# Changes to an antibody Fv against a BC1872 family protein

Target, a BC1872 family protein from Brevibacillus fortis: MTEKQIIETLATKGMEWELGRHAGELFWFEKGLLKTKEKDWNPLQNIADAWQVVEKIKEQTHFFVLSYAEDNEKYAWQADFDDVSVQKIGTGMTVQEAICNAALKVVTLTKR

Starting Fv: VH: EVQLQQSGAELVKPGASVKLSCTSSGFTSSNAVIQWVKQRPEEGLEWIGRIITASGRTKYDPKFQGKATITVDTSSNTAYLQLNSLTSEDTALYYCTRGPVSDPDVMAYWGQGTLVTVSA VL: DIQMTQSPASLSASVGETVTITCRASGNVDDELSWFQQKQGKSPQLLVYSASNLADGVPSRFSGSGSGTQYSLKINSLQPEDFGTYYCQHYLLYPLTFGGGTKLEIK

Predicted starting complex, target first:
């Protein structure tokens, strides 16, 4: 998946947002309420945006752990929603990547 | 160097319980996915379950619900597999596994195995 | 539950030959699939993860391929040390399951 596809999947399936126009620009909407400009929301790069994803997804799973792990001179951030059905801890070199990778697995396999 | 060292062979009677250990060394992080795998003589591999050591959360194959209990002592980097109500079907080699930090669900590291023999 | 079916169950081949072992999943596993080699009296060893990623230290004559429900492990230029039993395993959904194994014998 491309970065753009990941962001769109997390906005739509993760946050349950819809894309719409307002004053000639694209915005994300939640149940008709304006949230943010489409171009300004990027949970892969912005930690505040990634945290919105955490708060939304953990409403479903009721669990979230974020950790930093290191061995053999390798390291990763690890994000775990501990979803009932899937075995995927999200990992990445940044906190945002780990969160997005974990959330993506949850929403693509559990929210169909 | 990363190693998983398992406890020694067990000879036990039917109906008893046994607790196997798996100690990690060479890791700098205490968080891991530790998984347990069963192999009966001349047979294939069966997944028992796993524990996420930082949270203590477990998942099991339904076939091992009630049979197996996985726990961890993070202060000693040791995971445990307890097997209850032993029968001859529990005679097997038991492995622990651990993944690398980048792919924690992958069984990259294996212990040497612990043989459990259930004999009347 | 996703079941893994390996074929063939056993295989005899000569040194220098190329062999292919296949693994079929009863449902899509999204490339969350590993291959293991187990030599007599030893622990299994990871060869391939994520369907096609070679584990550290594994010779390049090993390769994994496939997608969805169909996966293969290929061994080019078979060496004497390659005999043993090979297993596939998915790790997409609980419970995790292994294939039944493929015994590779050198003739």
């Amino acid at each position: 998946m491309t970065e753009k596809q990941i962001i769109e999947t997390l906005a739509t399936k993760g946050m349950e947002w819809e894309l719409g126009r307002h004053a000639g620009e694209l915005f994300w909407f939640e149940k008709g309420l304006l949230k943010t400009k489409e171009k300004d929301w990027n949970p892969l790069q912005n930690i505040a945006d990634a945290w919105q994803v955490v708060e939304k997804i953990k409403e479903q799973t009721h669990f979230f752990v974020l950790s930093y792990a290191e061995d053999n001179e390798k390291y990763a951030w690890q994000a775990d929603f501990d979803d009932v059905s899937v075995q995927k801890i999200g990992t990445g070199m940044t906190v945002q990547e780990a969160i997005c990778n974990a959330a993506l697995k949850v929403v693509t396999l559990t929210k169909r | 160097e990363v190693q998983l060292q398992q406890s020694g062979a067990e000879l036990v009677k039917p109906g008893a319980s046994v607790k196997l250990s798996c100690t990690s060394s060479g890791f700098t992080s205490s968080n891991a996915v530790i998984q347990w795998v069963k192999q009966r003589p001349e047979e294939g591999l069966e997944w028992i379950g796993r524990i996420i050591t930082a949270s203590g959360r477990t998942k099991y194959d339904p076939k091992f619900q009630g049979k197996a209990t996985i726990t961890v002592d993070t202060s000693s980097n040791t995971a445990y597999l307890q097997l209850n109500s032993l029968t001859s079907e529990d005679t097997a080699l038991y492995y622990c596994t651990r993944g690398p930090v980048s792919d924690p669900d992958v069984m990259a590291y294996w212990g040497q195995g612990t043989l459990v023999t259930v004999s009347a | 539950d996703i079941q893994m079916t390996q074929s063939p169950a056993s295989l005899s081949a000569s040194v220098g030959e190329t062999v292919t072992i296949t693994c079929r999943a009863s449902g899509n596993v999204d490339d969350e699939l590993s291959w293991f080699q187990q030599k007599q009296g030893k622990s299994p060893q990871l060869l391939v993860y994520s369907a096609s990623n070679l584990a550290d230290g594994v010779p390049s004559r090993f390769s994994g391929s496939g997608s969805g429900t169909q996966y293969s492990l290929k061994i080019n230029s078979l060496q004497p040390e390659d005999f043993g039993t090979y297993y596939c395993q998915h790790y997409l959904l609980y419970p995790l399951t292994f294939g039944g194994g493929t015994k590779l014998e050198i003739k």

The site ran across the target's strands and adjoining loops. The heavy chain covered F63, the acidic D82, I89, T91 and the loop around D71, while the light chain met S85 to K88, the helix residue K105 and nearby L109.

Binder residues carry H: or L: for the heavy or light chain and are numbered sequentially along each; target residues have no prefix. Every structure and outcome here was computed, and none was measured.

## L:Y94->I

L:Y94 in CDR-L3 lay against S85, V86 and Q87 and shared a backbone hydrogen bond with S85. Isoleucine gave a better predicted binder, which became the parent, the design on which further changes were made.

L:I94 kept only the S85 contacts. The pose shifted, and H:R50 and H:I52 reached Q87, so removing the bulky ring may have let the heavy chain settle there.

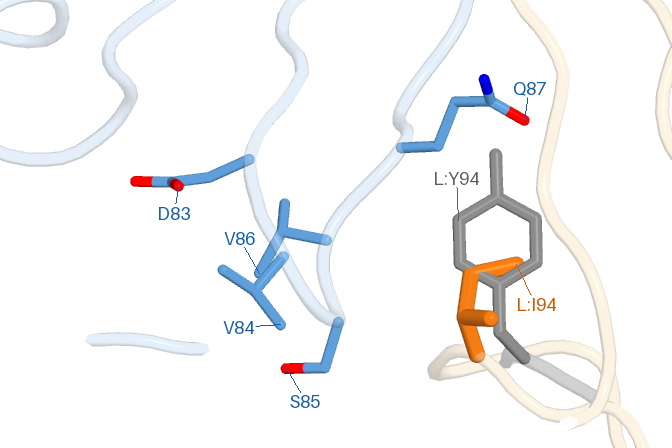
L:Y94->I, with the old side chain gray, the new one orange and target residues D83 to Q87 blue. These views use one predicted model apiece and draw its polar contacts as dashes; the text goes by what most predictions agree on, which may be fewer bonds.

## L:L93->V

The neighbouring L:L93 made nonpolar contact with V86 and L109. With valine, the design scored below the parent and was dropped. L:V93 reached only L109, and L:I94 lost its packing against S85. Leucine's extra length probably helped span this patch.

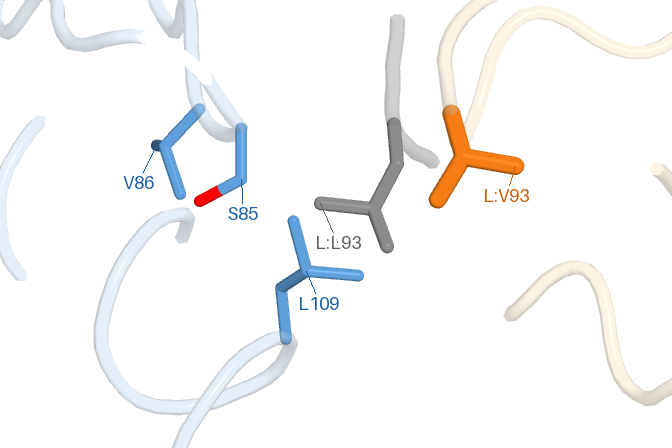
L:L93->V beside target S85, V86 and L109.

## H:R57->V

In CDR-H2, H:R57 rested on F63 and D82 and formed a salt bridge with the latter. Valine made a far poorer predicted binder, and the parent stayed.

H:V57 touched both residues but could not pair with the acid. The pose moved, and H:K59 lost its hydrogen bond to the D83 backbone, suggesting that the arginine helped anchor this loop.

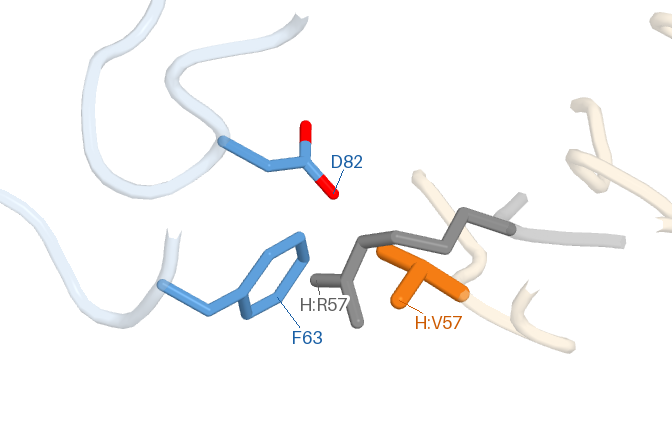
H:R57->V with target F63 and D82.

## H:V101->I

H:V101 in CDR-H3 touched Y75 and hydrogen-bonded to T91 through its backbone. The isoleucine design scored about level with the parent and was not kept. Its contacts were the same, so the added carbon apparently found little to do.

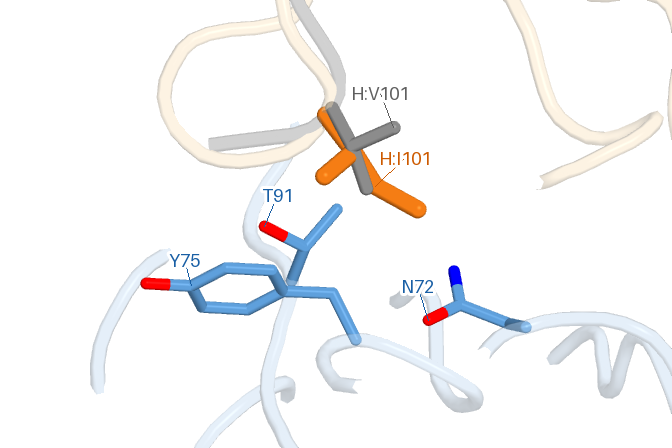
H:V101->I near target N72, Y75 and T91.

## H:S102->T

H:S102 also leaned against Y75. Threonine was inferior by the score, so serine remained. H:T102 left Y75 and made a backbone hydrogen bond to T91, while H:V101 lost its own. The branched side chain may have rearranged the loop, trading one bond for another at the expense of packing.

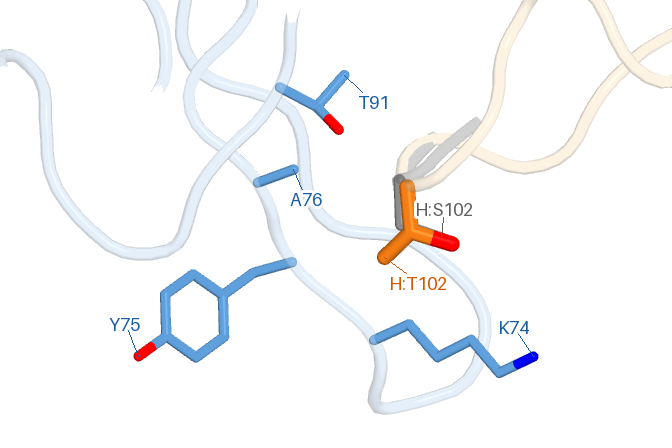
H:S102->T near target Y75 and T91, with the old binder laid onto the new pose.

## H:I52->T

H:I52 in CDR-H2 sat against Q87 and I89. The threonine design scored above the parent and replaced it.

H:T52 gave up that packing and hydrogen-bonded to Q87. The pose shifted, bringing H:F27 onto D71 and H:T28 to the E70 backbone. A small hydroxyl side chain plausibly suited the glutamine amide better than a hydrocarbon did, though the CDR-H1 contacts may also have contributed.

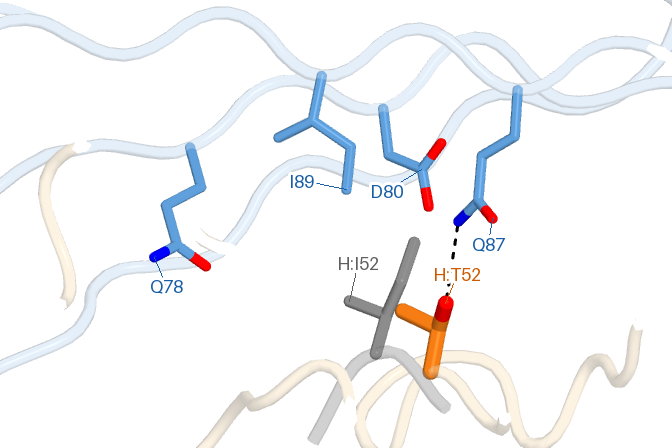
H:I52->T among target Q78, D80, Q87 and I89.

## H:S30->K/H:V101->P/L:L92->V

In the parent, H:S30 hydrogen-bonded to the Y68 backbone. H:V101 lay against A69, E70, D71, K74 and Y75, with a backbone bond to Q78, and L:L92 touched L109, with a backbone bond to K88. Together, the three changes were superior by the score and were carried forward.

H:K30 only grazed A69, H:P101 met N72 and Y75 with its backbone bonded to T91, and L:V92 kept the K88 bond but left L109. H:N31 gained contacts with A69, A76 and Q78. Proline may have stiffened CDR-H3 usefully, but no single change could be credited.

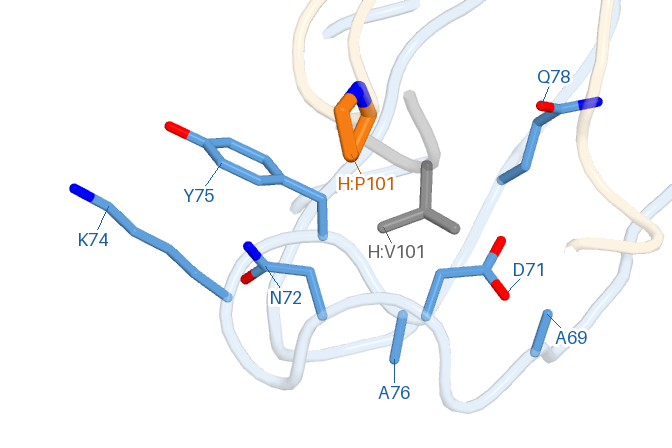
H:V101->P with target A69, N72, Y75 and Q78.

## H:K59->R

H:K59 formed a salt bridge with D82 and hydrogen bonds to the backbone of D83 and V84. Arginine yielded a poorer predicted binder and was set aside.

H:R59 held D82 and V84 but missed D83, and the bond from H:T52 to Q87 disappeared. Lysine's compact charged tip seemed to fit this loop better than the broad guanidinium group.

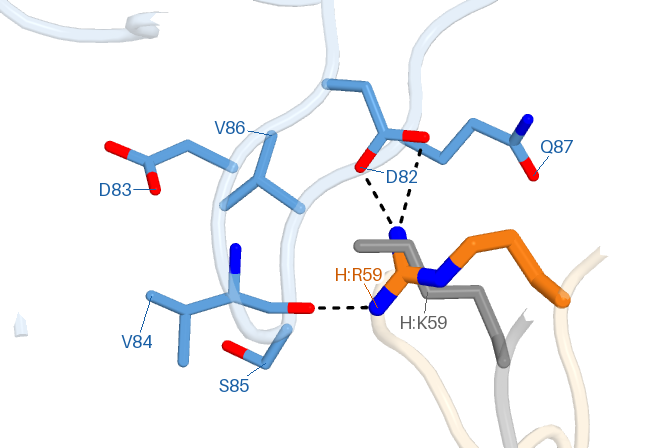
H:K59->R beside target residues D82 to Q87.

## H:R50->A

H:R50 in CDR-H2 supplied a hydrogen bond to Q87. Cut back to alanine, the design scored below the parent, which stood. H:A50 had no lasting contact with the target, and H:N31 lost its bond to A76. A methyl group was presumably too short and nonpolar to replace the arginine.

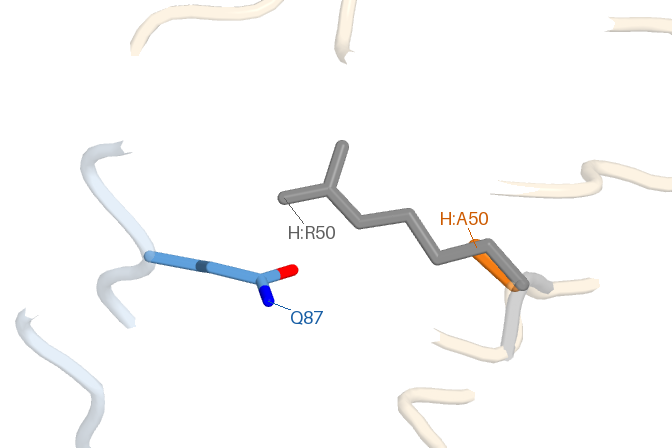
H:R50->A with target Q87.

## H:R50->E/H:R57->I/H:P104->L

These changes replaced the arginines bonded to Q87 and D82, along with H:P104, which covered I89 and T91. The design was far inferior by the score and was discarded.

H:E50 still bonded to Q87, and H:L104 added Q78 to its packing, but H:I57 lost F63 and the salt bridge. Removing two positive charges and adding an acid near D82 was a likely cause, although the effects were not separated.

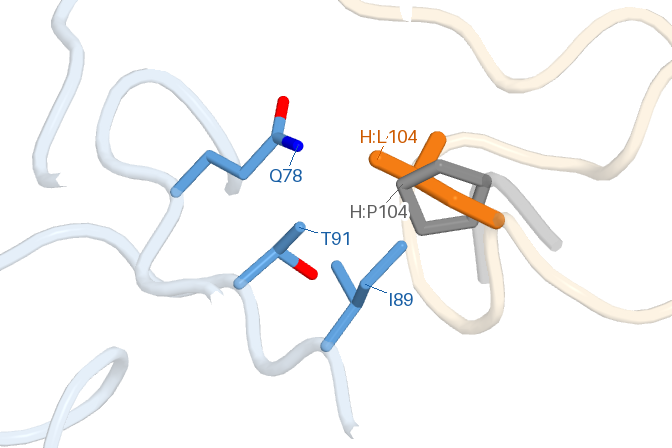
H:P104->L over target Q78, I89 and T91.

## H:S29->G/H:R50->V/L:V92->G

H:S29 brushed A69 and D71, H:R50 bonded to Q87, and the L:V92 backbone bonded to K88. The combination scored far below the parent and went no further.

H:G29 remained peripheral and L:G92 kept its bond, while H:V50 scarcely reached Q87. The lost hydrogen bond and two more flexible loops could each have contributed.

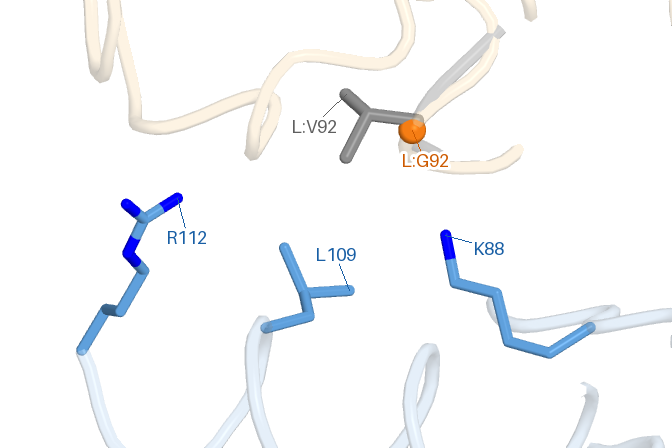
L:V92->G near target K88, L109 and R112.

## H:R57->Y

H:R57 still combined packing against F63 and D82 with its salt bridge. Tyrosine produced a poorer predicted binder, so arginine stayed. The ring preserved the packing, and the salt bridge was the only contact lost, which pointed to a need for positive charge here.

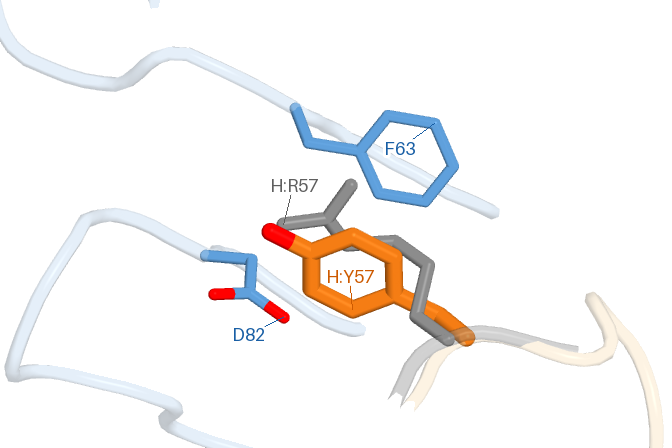
H:R57->Y against target F63 and D82.

## H:P104->L

H:P104, lying across I89 and T91, was now changed alone. By the score, leucine was about equal, and proline was retained. H:L104 exchanged I89 for Q78 and kept T91. This tolerance suggested that the earlier combination containing it had suffered mainly from its arginine replacements.

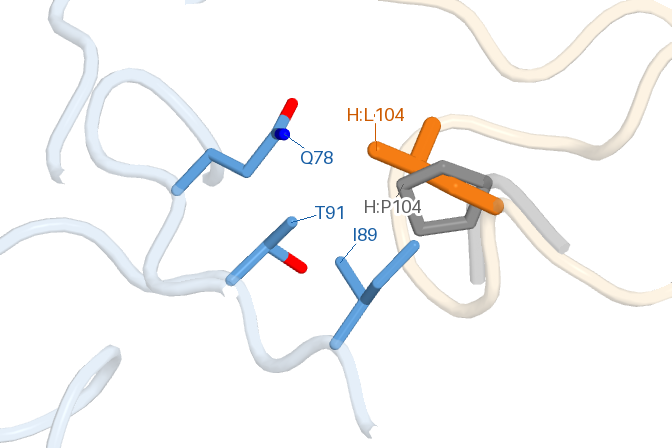
H:P104->L beside target Q78, I89 and T91.

## H:R57->V on the later parent

Valine again replaced the arginine that contacted F63 and paired with D82. The design scored below its parent and was not adopted, though the drop was smaller than before. H:V57 only skimmed D80, D82 and Q87, and the missing salt bridge was again the likely cost. The contacts did not explain the milder penalty.

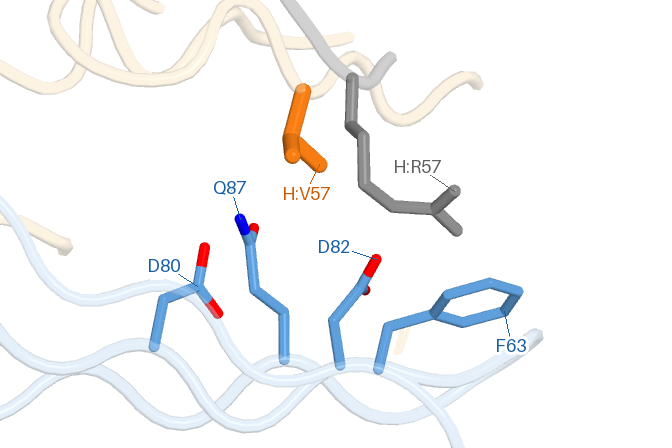
H:R57->V among target F63, D80, D82 and Q87.

## H:N31->D/H:K59->L/L:D30->F

H:N31 bonded to S67 and the A76 backbone while touching A69 and Q78. H:K59 held D82 to V84, and L:D30 hydrogen-bonded to T110. Changing all three gave a far poorer predicted binder, leaving the parent in place.

H:D31 hardly reached S67 and Y68, H:L59 lay against V84 and Q87, and L:F30 met T108 and L109. The new nonpolar packing apparently could not make up for the polar bonds lost across these sites.

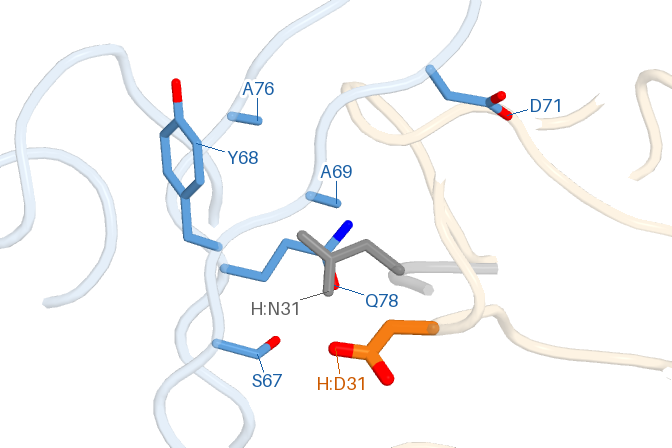
H:N31->D near target S67, Y68, A69, A76 and Q78.

## H:T52->S/H:K59->E/H:S102->E

H:T52 bonded to Q87, H:K59 paired with D82, and H:S102 contacted Y75 and T91. This design scored far below the parent and was dropped.

H:S52 switched its bond to Q78, H:E102 kept only Y75, and H:E59 put a negative charge beside D82. Repulsion there was a plausible cause, though not isolated. New salt bridges from H:D103 to K105 and from L:D30 to R112 did not compensate.

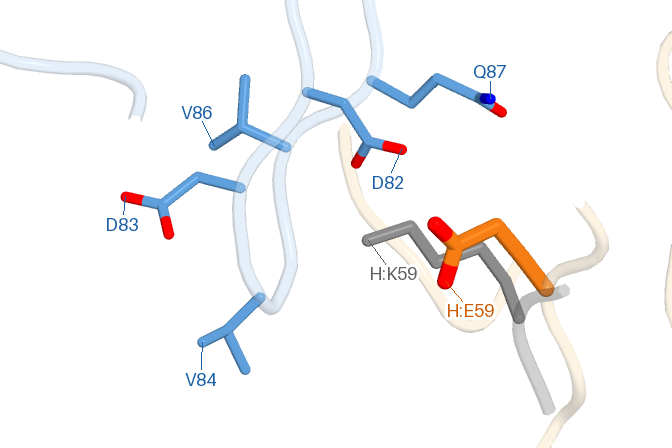
H:K59->E beside target D82, D83, V84 and Q87.

## The final design

The best design combined L:Y94->I, H:I52->T and H:S30->K/H:V101->P/L:L92->V. It was a far better predicted binder than the start, and its interface was modelled with confidence.

Final Fv: VH: EVQLQQSGAELVKPGASVKLSCTSSGFTSKNAVIQWVKQRPEEGLEWIGRITTASGRTKYDPKFQGKATITVDTSSNTAYLQLNSLTSEDTALYYCTRGPPSDPDVMAYWGQGTLVTVSA VL: DIQMTQSPASLSASVGETVTITCRASGNVDDELSWFQQKQGKSPQLLVYSASNLADGVPSRFSGSGSGTQYSLKINSLQPEDFGTYYCQHYVLIPLTFGGGTKLEIK

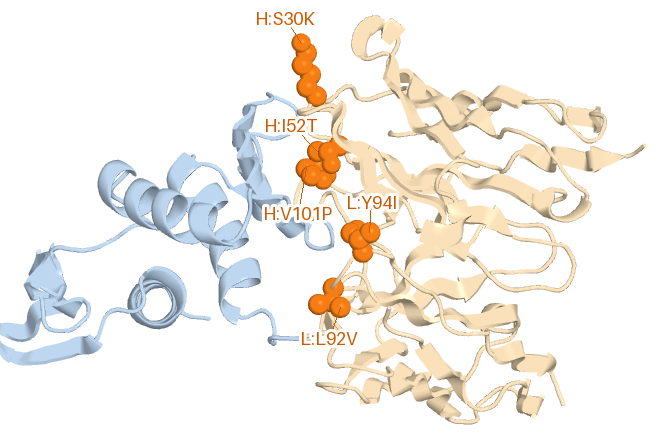
The whole final complex, with the target pale blue, the binder pale orange and side chains that differ from the start as orange spheres.

## What this target wanted from a binder

The predictions favored positive charge facing D82, with arginine at H:57, also covering F63, and lysine at H:59, also reaching the D83 and V84 backbone. At Q87 they favored hydrogen-bonding partners, H:R50 and the small H:T52. Further polar contacts came from H:N31 at S67 and A76, L:D30 at T110 and L:E32 at K88, although none of these was changed alone.

Nonpolar positions differed in the size they favored: isoleucine over tyrosine at L:94, against S85, and leucine over valine at L:93, against L109. In CDR-H3, H:P101, H:S102 and H:P104 covered Y75, I89 and T91, with leucine tolerated at H:104.

The predictions argued against neutral residues at H:57, arginine at H:59, alanine at H:50 and threonine at H:102. Above all, they disfavored combinations that removed or reversed the positive charges of CDR-H2 near D82.